# Substitutions in a minibinder against an ABM domain-containing protein

The binder covered a surface formed by a helical stretch, an adjoining glycine- and proline-rich loop and several strands of the target, an ABM domain-containing protein from Actinomycetes. This surface had a hydrophobic centre with charged residues around its rim. All structures and binding effects were computed, not measured, and may be mistaken.

Target sequence: MAYVTLMEFGVDFDTHLKIGETVGDAPVAGLIVHAAGPSEHGVHSLDVWETKEDSTRFFTERMLPALRQLGIEGGPPVNFQEFDLPLVLRG

Starting binder, 69 residues: MLEPLFEVETLDGIVKVYRRKNKDGKYEYEVYDENGKKVTAEELEEIIKKNPDISPILVLILYYLEKYQ

Predicted starting complex, target first:
């Protein structure tokens, strides 16, 4: 069982990359796939996690401090979907 | 005007997230419980701490609640 999120937020892709740099390169526990790119409203991302708790911990412990450090003003989420998937195949 | 955005289940009930445009054209968020009580940023942070598997979207909402309170 994997936990998947689809998010779109109102920052441009360069800002998304800066957030990622601020988060840092340490391994992200439980992250299976992160994919992101520009969208009509900013950036959309697909994230696949081993558990929902792993995702929430990452956001709480790493994403939130990075946002606070950068003082991001734009980018509130514009849409969000989450679901549990029983089948994950790695290529 | 408050626009409903999404609802999140927690161990303590459903949390409802709304947004509105302020006078400057920027979005502000408001969060309510099932009984219509407004949830503060401090209360939302406590909800997140109590529910380690709560939707990560609420962590993002917490940032914007704190920033614009």
């Amino acid at each position: 069982m994997a936990y998947v999120t689809l998010m779109e937020f109102g920052v441009d892709f360069d800002t998304h990359l800066k957030i990622g740099e601020t988060v840092g390169d340490a391994p992200v526990a439980g992250l299976i796939v992160h994919a992101a790119g520009p969208s009509e409203h900013g950036v959309h991302s697909l994230d696949v996690w081993e558990t929902k708790e792993d995702s929430t911990r990452f956001f709480t412990e790493r994403m939130l401090p990075a946002l606070r450090q950068l003082g991001i003003e734009g980018g509130p989420p514009v849409n969000f979907q989450e679901f549990d998937l029983p089948l994950v195949l790695r290529g | 005007m408050l626009e409903p955005l999404f609802e999140v289940e927690t161990l303590d009930g459903i949390v409802k997230v709304y947004r509105r445009k302020n006078k400057d054209g920027k979005y502000e968020y408001e969060v309510y419980d099932e009984n219509g009580k407004k949830v503060t940023a401090e209360e939302l942070e406590e909800i997140i701490k109590k529910n380690p598997d709560i939707s990560p979207i609420l962590v993002l909402i917490l940032y914007y609640l704190e920033k614009y309170q």

At the start, the binder's second helix laid Pro56, Val59 and Leu60 against target Phe59, while binder Tyr63 and Tyr64 reached the target loop. Each variant was built from the running best and compared with it.

## K26R/E66R

K26R/E66R was a probable impairment to binding. Arg26, in the binder's third strand, turned a glancing contact with target Glu73 into a salt bridge. In the second helix, however, Arg66 replaced a salt bridge to target Arg68 with a close approach of like charges. Repulsion may have outweighed the gain, although neither substitution was tested alone.

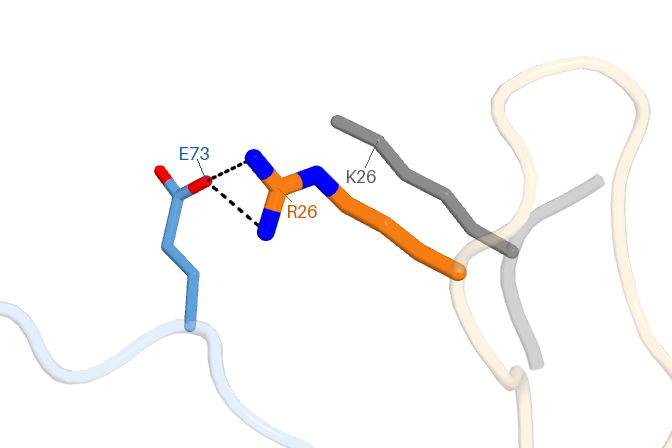
K26R beside target Glu73, with the old side chain in gray, the new one in orange and target residues in blue. The close-ups each come from a single predicted structure, whose polar contacts are dashed; the text follows the consensus of the predictions, so the two can differ.

## S55A/I57K

S55A/I57K likely made a poorer binder than the running best. Ala55, in a binder loop, lacked the hydroxyl with which serine had hydrogen-bonded to target Glu82. Lys57, in the second helix, formed a salt bridge with that glutamate and still touched target Phe80, but lost isoleucine's contact with target Pro77. The new charge pair apparently did not repay these losses.

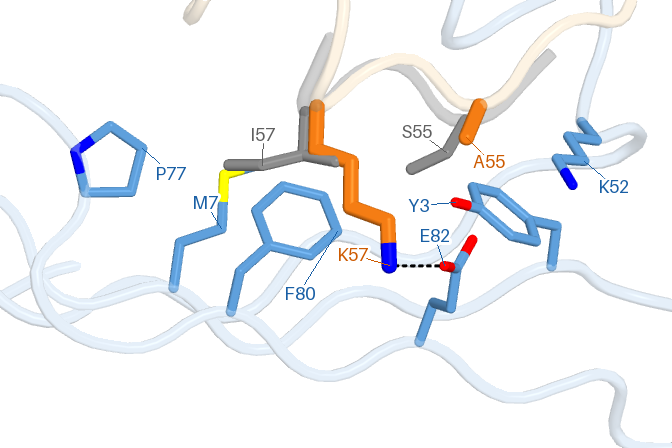
S55A/I57K with target residues including Pro77, Phe80 and Glu82.

## V8E

V8E shifted predicted binding favorably and was carried forward. Valine, in the binder's first strand, had made no lasting target contact. The longer, acidic glutamate reached target Lys52, and this salt bridge plausibly outweighed its proximity to the like-charged target Glu82. Binder Arg19 and Tyr27 also gained contacts with target Val78.

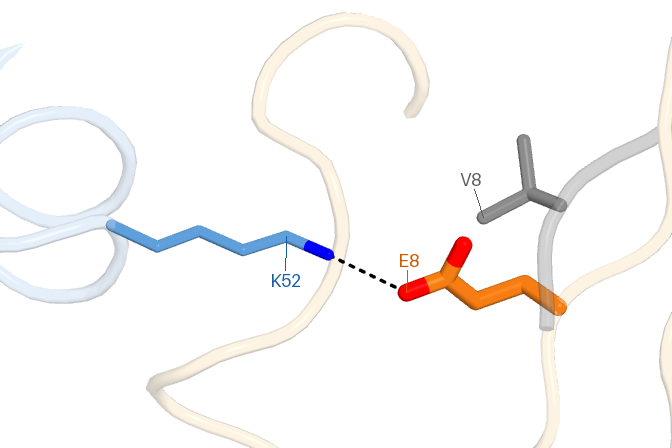
V8E beside target Lys52.

## V39I

The V39I form was predicted to perform on a par with the running best and was not retained. Neither side chain at this binder loop position engaged the target consistently, so an extra methylene had little to offer.

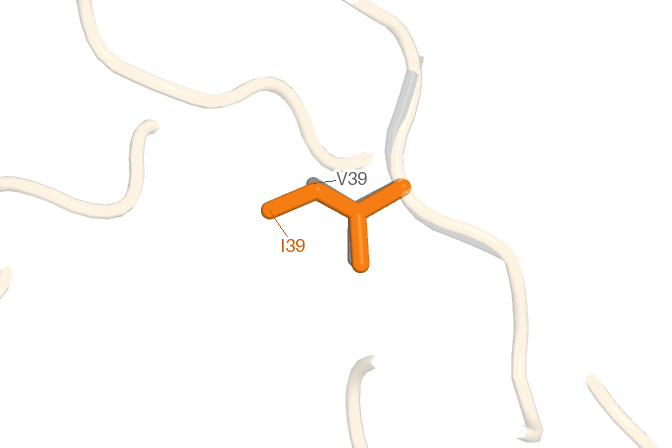
V39I, with no target residue close enough to be drawn.

## R19N/E45Y

R19N/E45Y probably impaired binding. Arg19, in the binder's second strand, had hydrogen-bonded to the backbone of target Val78, and Glu45, in the first helix, had paired with target Arg68. Neither the shorter asparagine nor the uncharged tyrosine held a contact, and binder Tyr27 also left Val78. Either substitution could have been responsible.

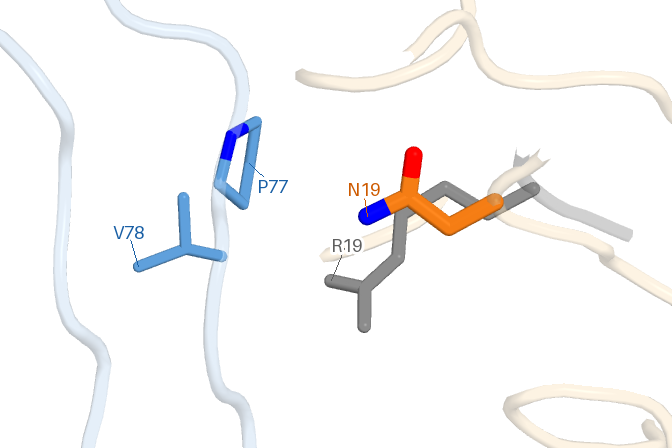
R19N near target Pro77 and Val78.

## Y27F

Y27F was likely on par with the running best, and tyrosine stayed. Both rings rested against target Val78 from the binder's third strand, suggesting that the hydroxyl contributed little.

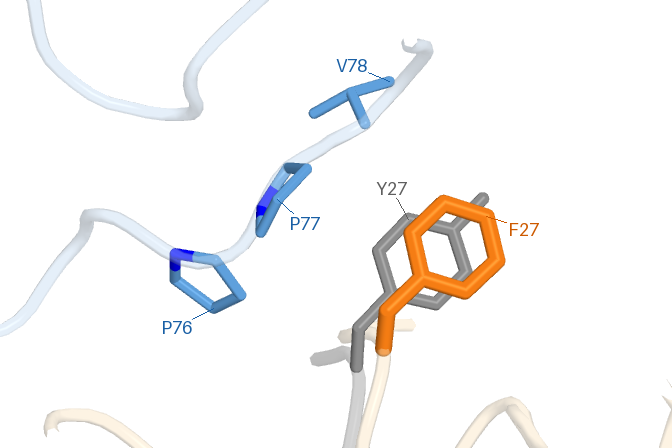
Y27F with target Pro76, Pro77 and Val78.

## Y63W

Y63W left predicted binding about where it was and was not adopted. In the binder's second helix, tryptophan kept tyrosine's contacts with target Leu64, Leu67 and Ile72, but lost the contact with Arg68 and the hydrogen bonds to the Leu67 and Ile72 backbone. New contacts from binder Leu60 and Ile61 to target Pro76 may have compensated.

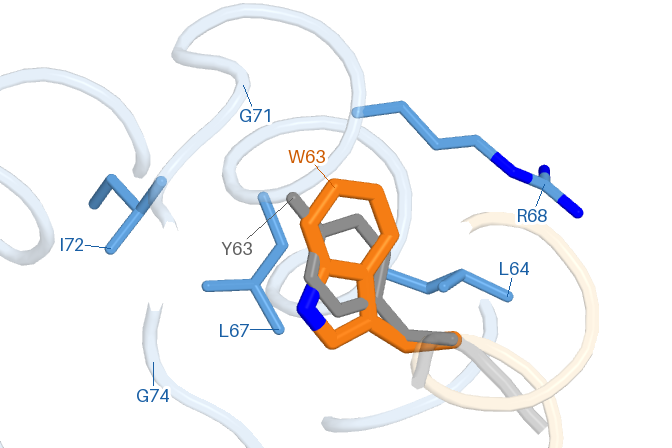
Y63W with target residues including Leu64, Leu67, Arg68 and Ile72.

## K37R/I57T

The K37R/I57T form was predicted to outperform the running best and replaced it. Binder loop residue 37 had no persistent target contact before or after. Thr57 gave up isoleucine's contact with target Pro77, kept target Phe80 and added hydrogen bonding to target Glu82. A small polar residue may suit this boundary between ring and carboxylate, though no variant isolated its effect.

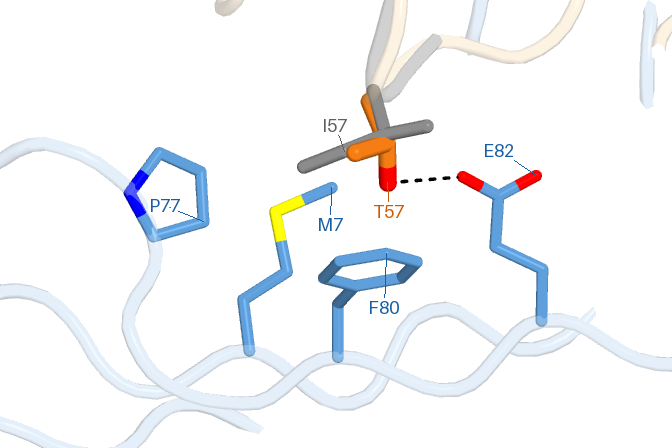
I57T with target Met7, Pro77, Phe80 and Glu82.

## E8M

E8M was a probable impairment, and a large one. Methionine in the binder's first strand could not maintain the salt bridge to target Lys52, and binder Leu5 and Phe6 lost contact with target Phe80. Together with the earlier valine, this suggested that the position needed charge rather than length or hydrophobicity.

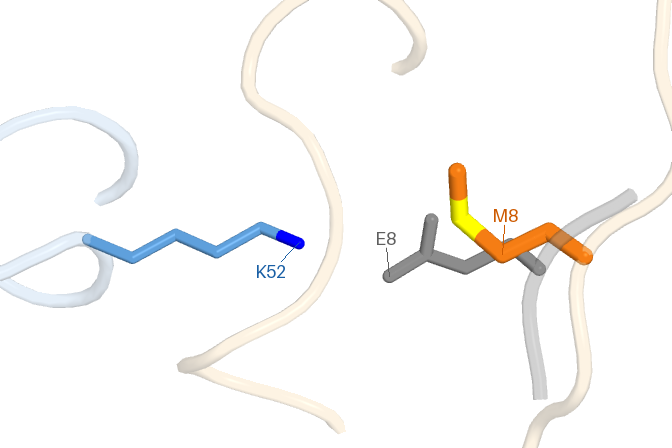
E8M beside target Lys52.

## Y27H

Y27H likely made a far poorer binder than the running best. Histidine still touched target Val78, while binder Asp53 lost a backbone hydrogen bond to target Lys52 and binder Pro56 changed partners. A smaller, more polar ring may cover valine less well than tyrosine or phenylalanine, but the contacts did not explain so large a drop.

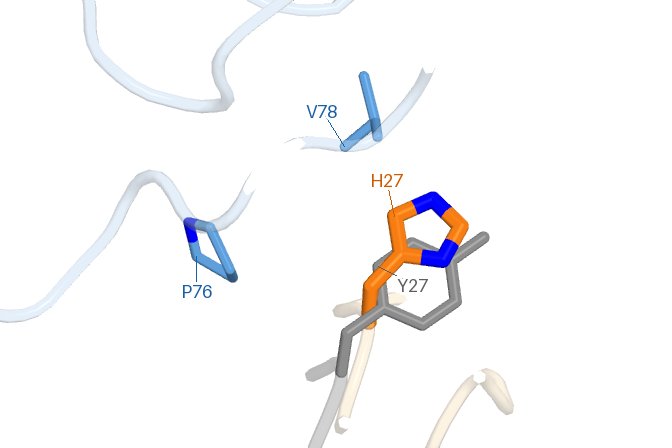
Y27H with target Pro76 and Val78.

## Y64W

Y64W left predicted binding essentially unchanged and was not kept. From the binder's second helix, tryptophan lay along target Gly74 to Pro77 as tyrosine had, but without the hydrogen bonds to the glycine backbone. Ring packing may have mattered more than those bonds, or a new salt bridge from binder Lys67 to target Glu73 may have offset their loss.

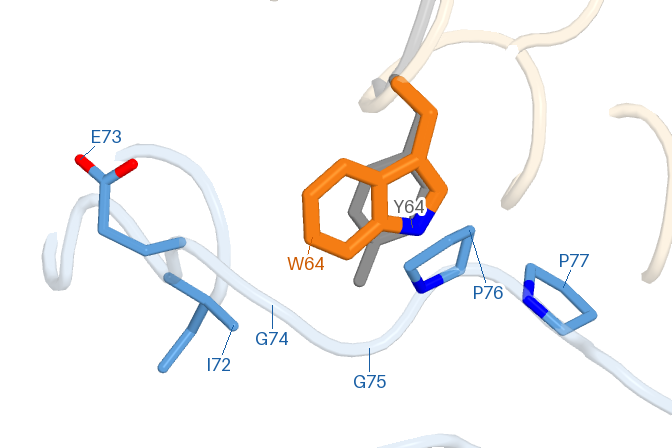
Y64W along the target loop from Ile72 to Pro77.

## V59Y

The V59Y form was predicted to perform far worse than the running best. Valine, in the binder's second helix, had nestled against target Phe59, Thr60 and Leu64. Tyrosine was plausibly too bulky for this spot, but the variant could not be placed reliably on the target, so its contacts remained unknown.

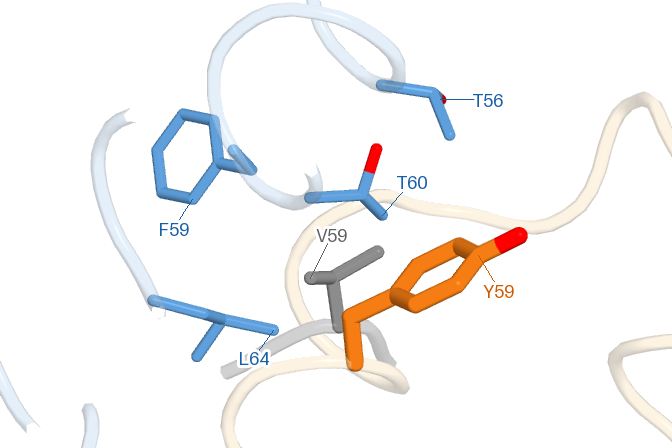
V59Y with target Thr56, Phe59, Thr60 and Leu64.

## L5F

L5F was a probable improvement and became the running best. Leucine, in the binder's first strand, had contacted target Phe80, whereas phenylalanine only grazed target Pro77 and Val78. Elsewhere, binder Pro56 and Thr57 gained packing against target Tyr3 and Pro77, respectively, while binder Glu45 lost its salt bridge to target Arg68. The ring's own contacts did not explain the benefit, which may have been indirect.

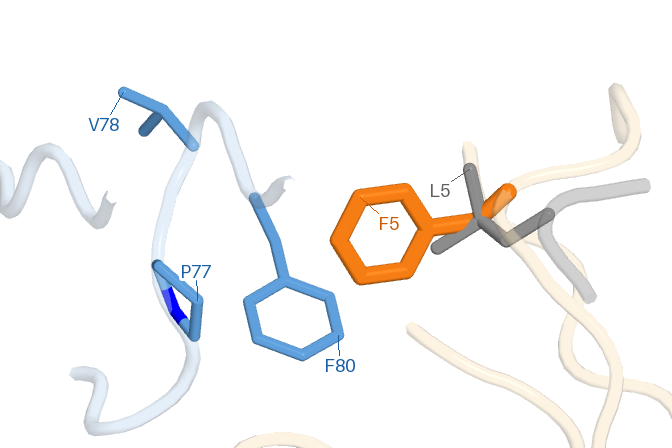
L5F with target Pro77, Val78 and Phe80.

## L60V

L60V likely gave a poorer binder than the running best. Valine, in the second helix, retained target Phe9 and Phe59 and added Pro77, but binder Ile61, Tyr63 and Tyr68 lost contacts with the target loop. The shorter, β-branched side chain may have filled the hydrophobic centre less well and altered how the helix sat.

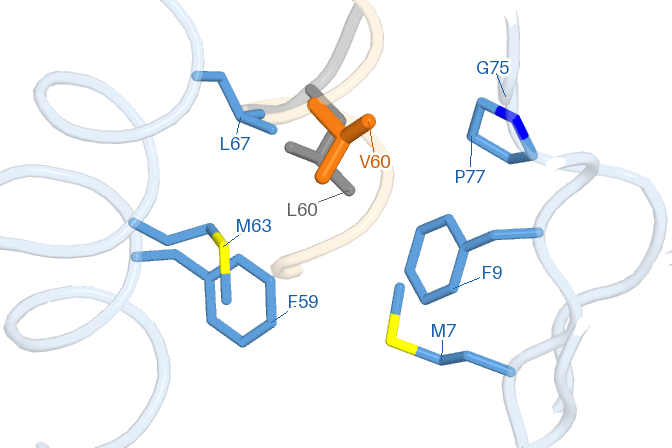
L60V with target residues including Phe9, Phe59 and Pro77.

## D53N/E66I

D53N/E66I left predicted binding roughly where it was and was not carried forward. In the binder loop, aspartate's contact with target Lys52 faded to a light touch with asparagine. Ile66 gave up the salt bridge to target Arg68. That bridge therefore appeared dispensable, and the earlier loss with K26R/E66R was unlikely to reflect its removal alone.

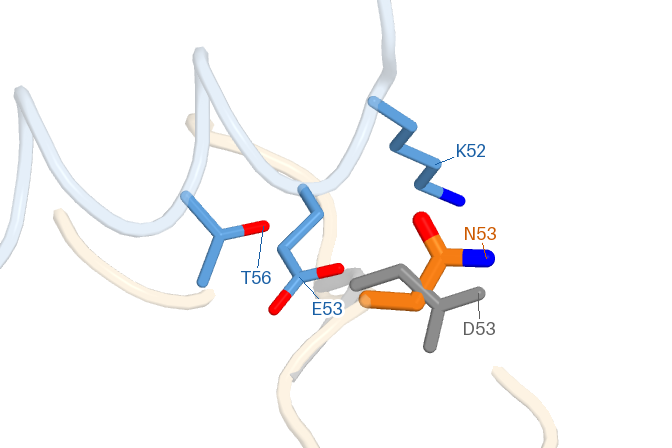
D53N with target Lys52, Glu53 and Thr56.

## R19Y

The R19Y form was predicted to perform far worse than the running best. Tyrosine, in the binder's second strand, lost arginine's hydrogen bond to the target Val78 backbone and found no stable replacement. Binder Ile61 and Tyr63 also lost contacts with the target loop. As with asparagine, the side chain seemingly could not reproduce arginine's flexible reach and hydrogen-bond donation.

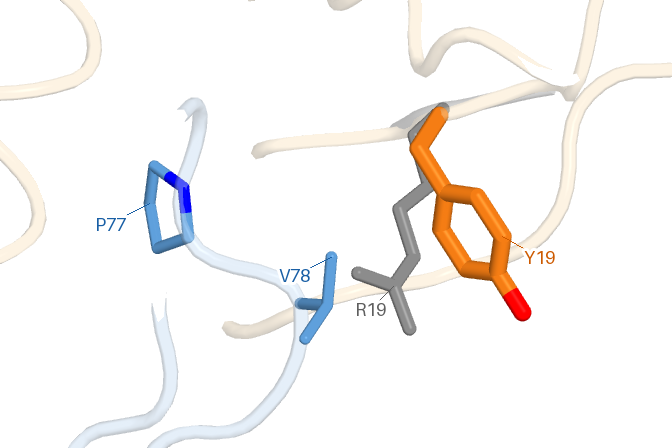
R19Y near target Pro77 and Val78.

## The final design

The best design carried L5F/V8E/K37R/I57T. It was predicted to bind far better than the starting binder, with a confidently modelled interface.

Final sequence: MLEPFFEEETLDGIVKVYRRKNKDGKYEYEVYDENGRKVTAEELEEIIKKNPDISPTLVLILYYLEKYQ

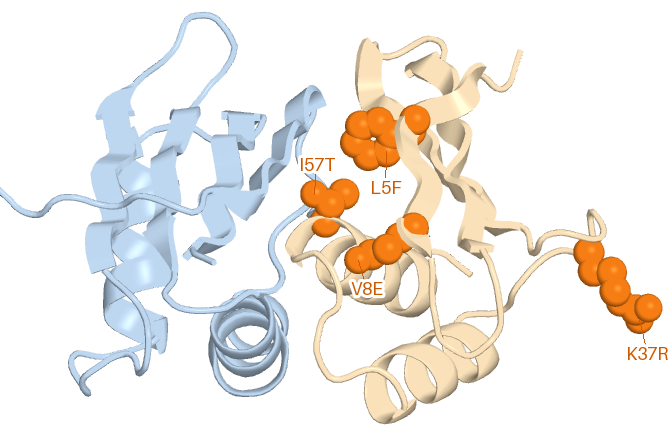
The whole final complex, with the target in pale blue, the binder in pale orange and side chains that differ from the start as orange spheres.

## What the predictions favored at this target

The predictions favored closely fitted hydrophobic residues around target Phe59. Binder Pro56 contacted much of this centre, valine was preferred to bulky tyrosine at binder position 59, and leucine to shorter valine at 60. Binder positions 63 and 64 covered the target's helix and loop about equally well with tyrosine or tryptophan.

At the rim, they favored an acidic side chain at binder position 8 for target Lys52, arginine at 19 for the target Val78 backbone, and tyrosine or phenylalanine at 27 against the same valine. Phenylalanine at binder position 5 helped for unclear reasons. Threonine at 57 was supported only alongside K37R, and its hydrogen bonding to target Glu82 did not persist in the final model.

The clearest changes to avoid were a hydrophobic residue at binder position 8, loss of Arg19, histidine at 27 and tyrosine at 59. Positive charge facing target Arg68 was also suspect, and an added salt bridge did not by itself ensure better predicted binding.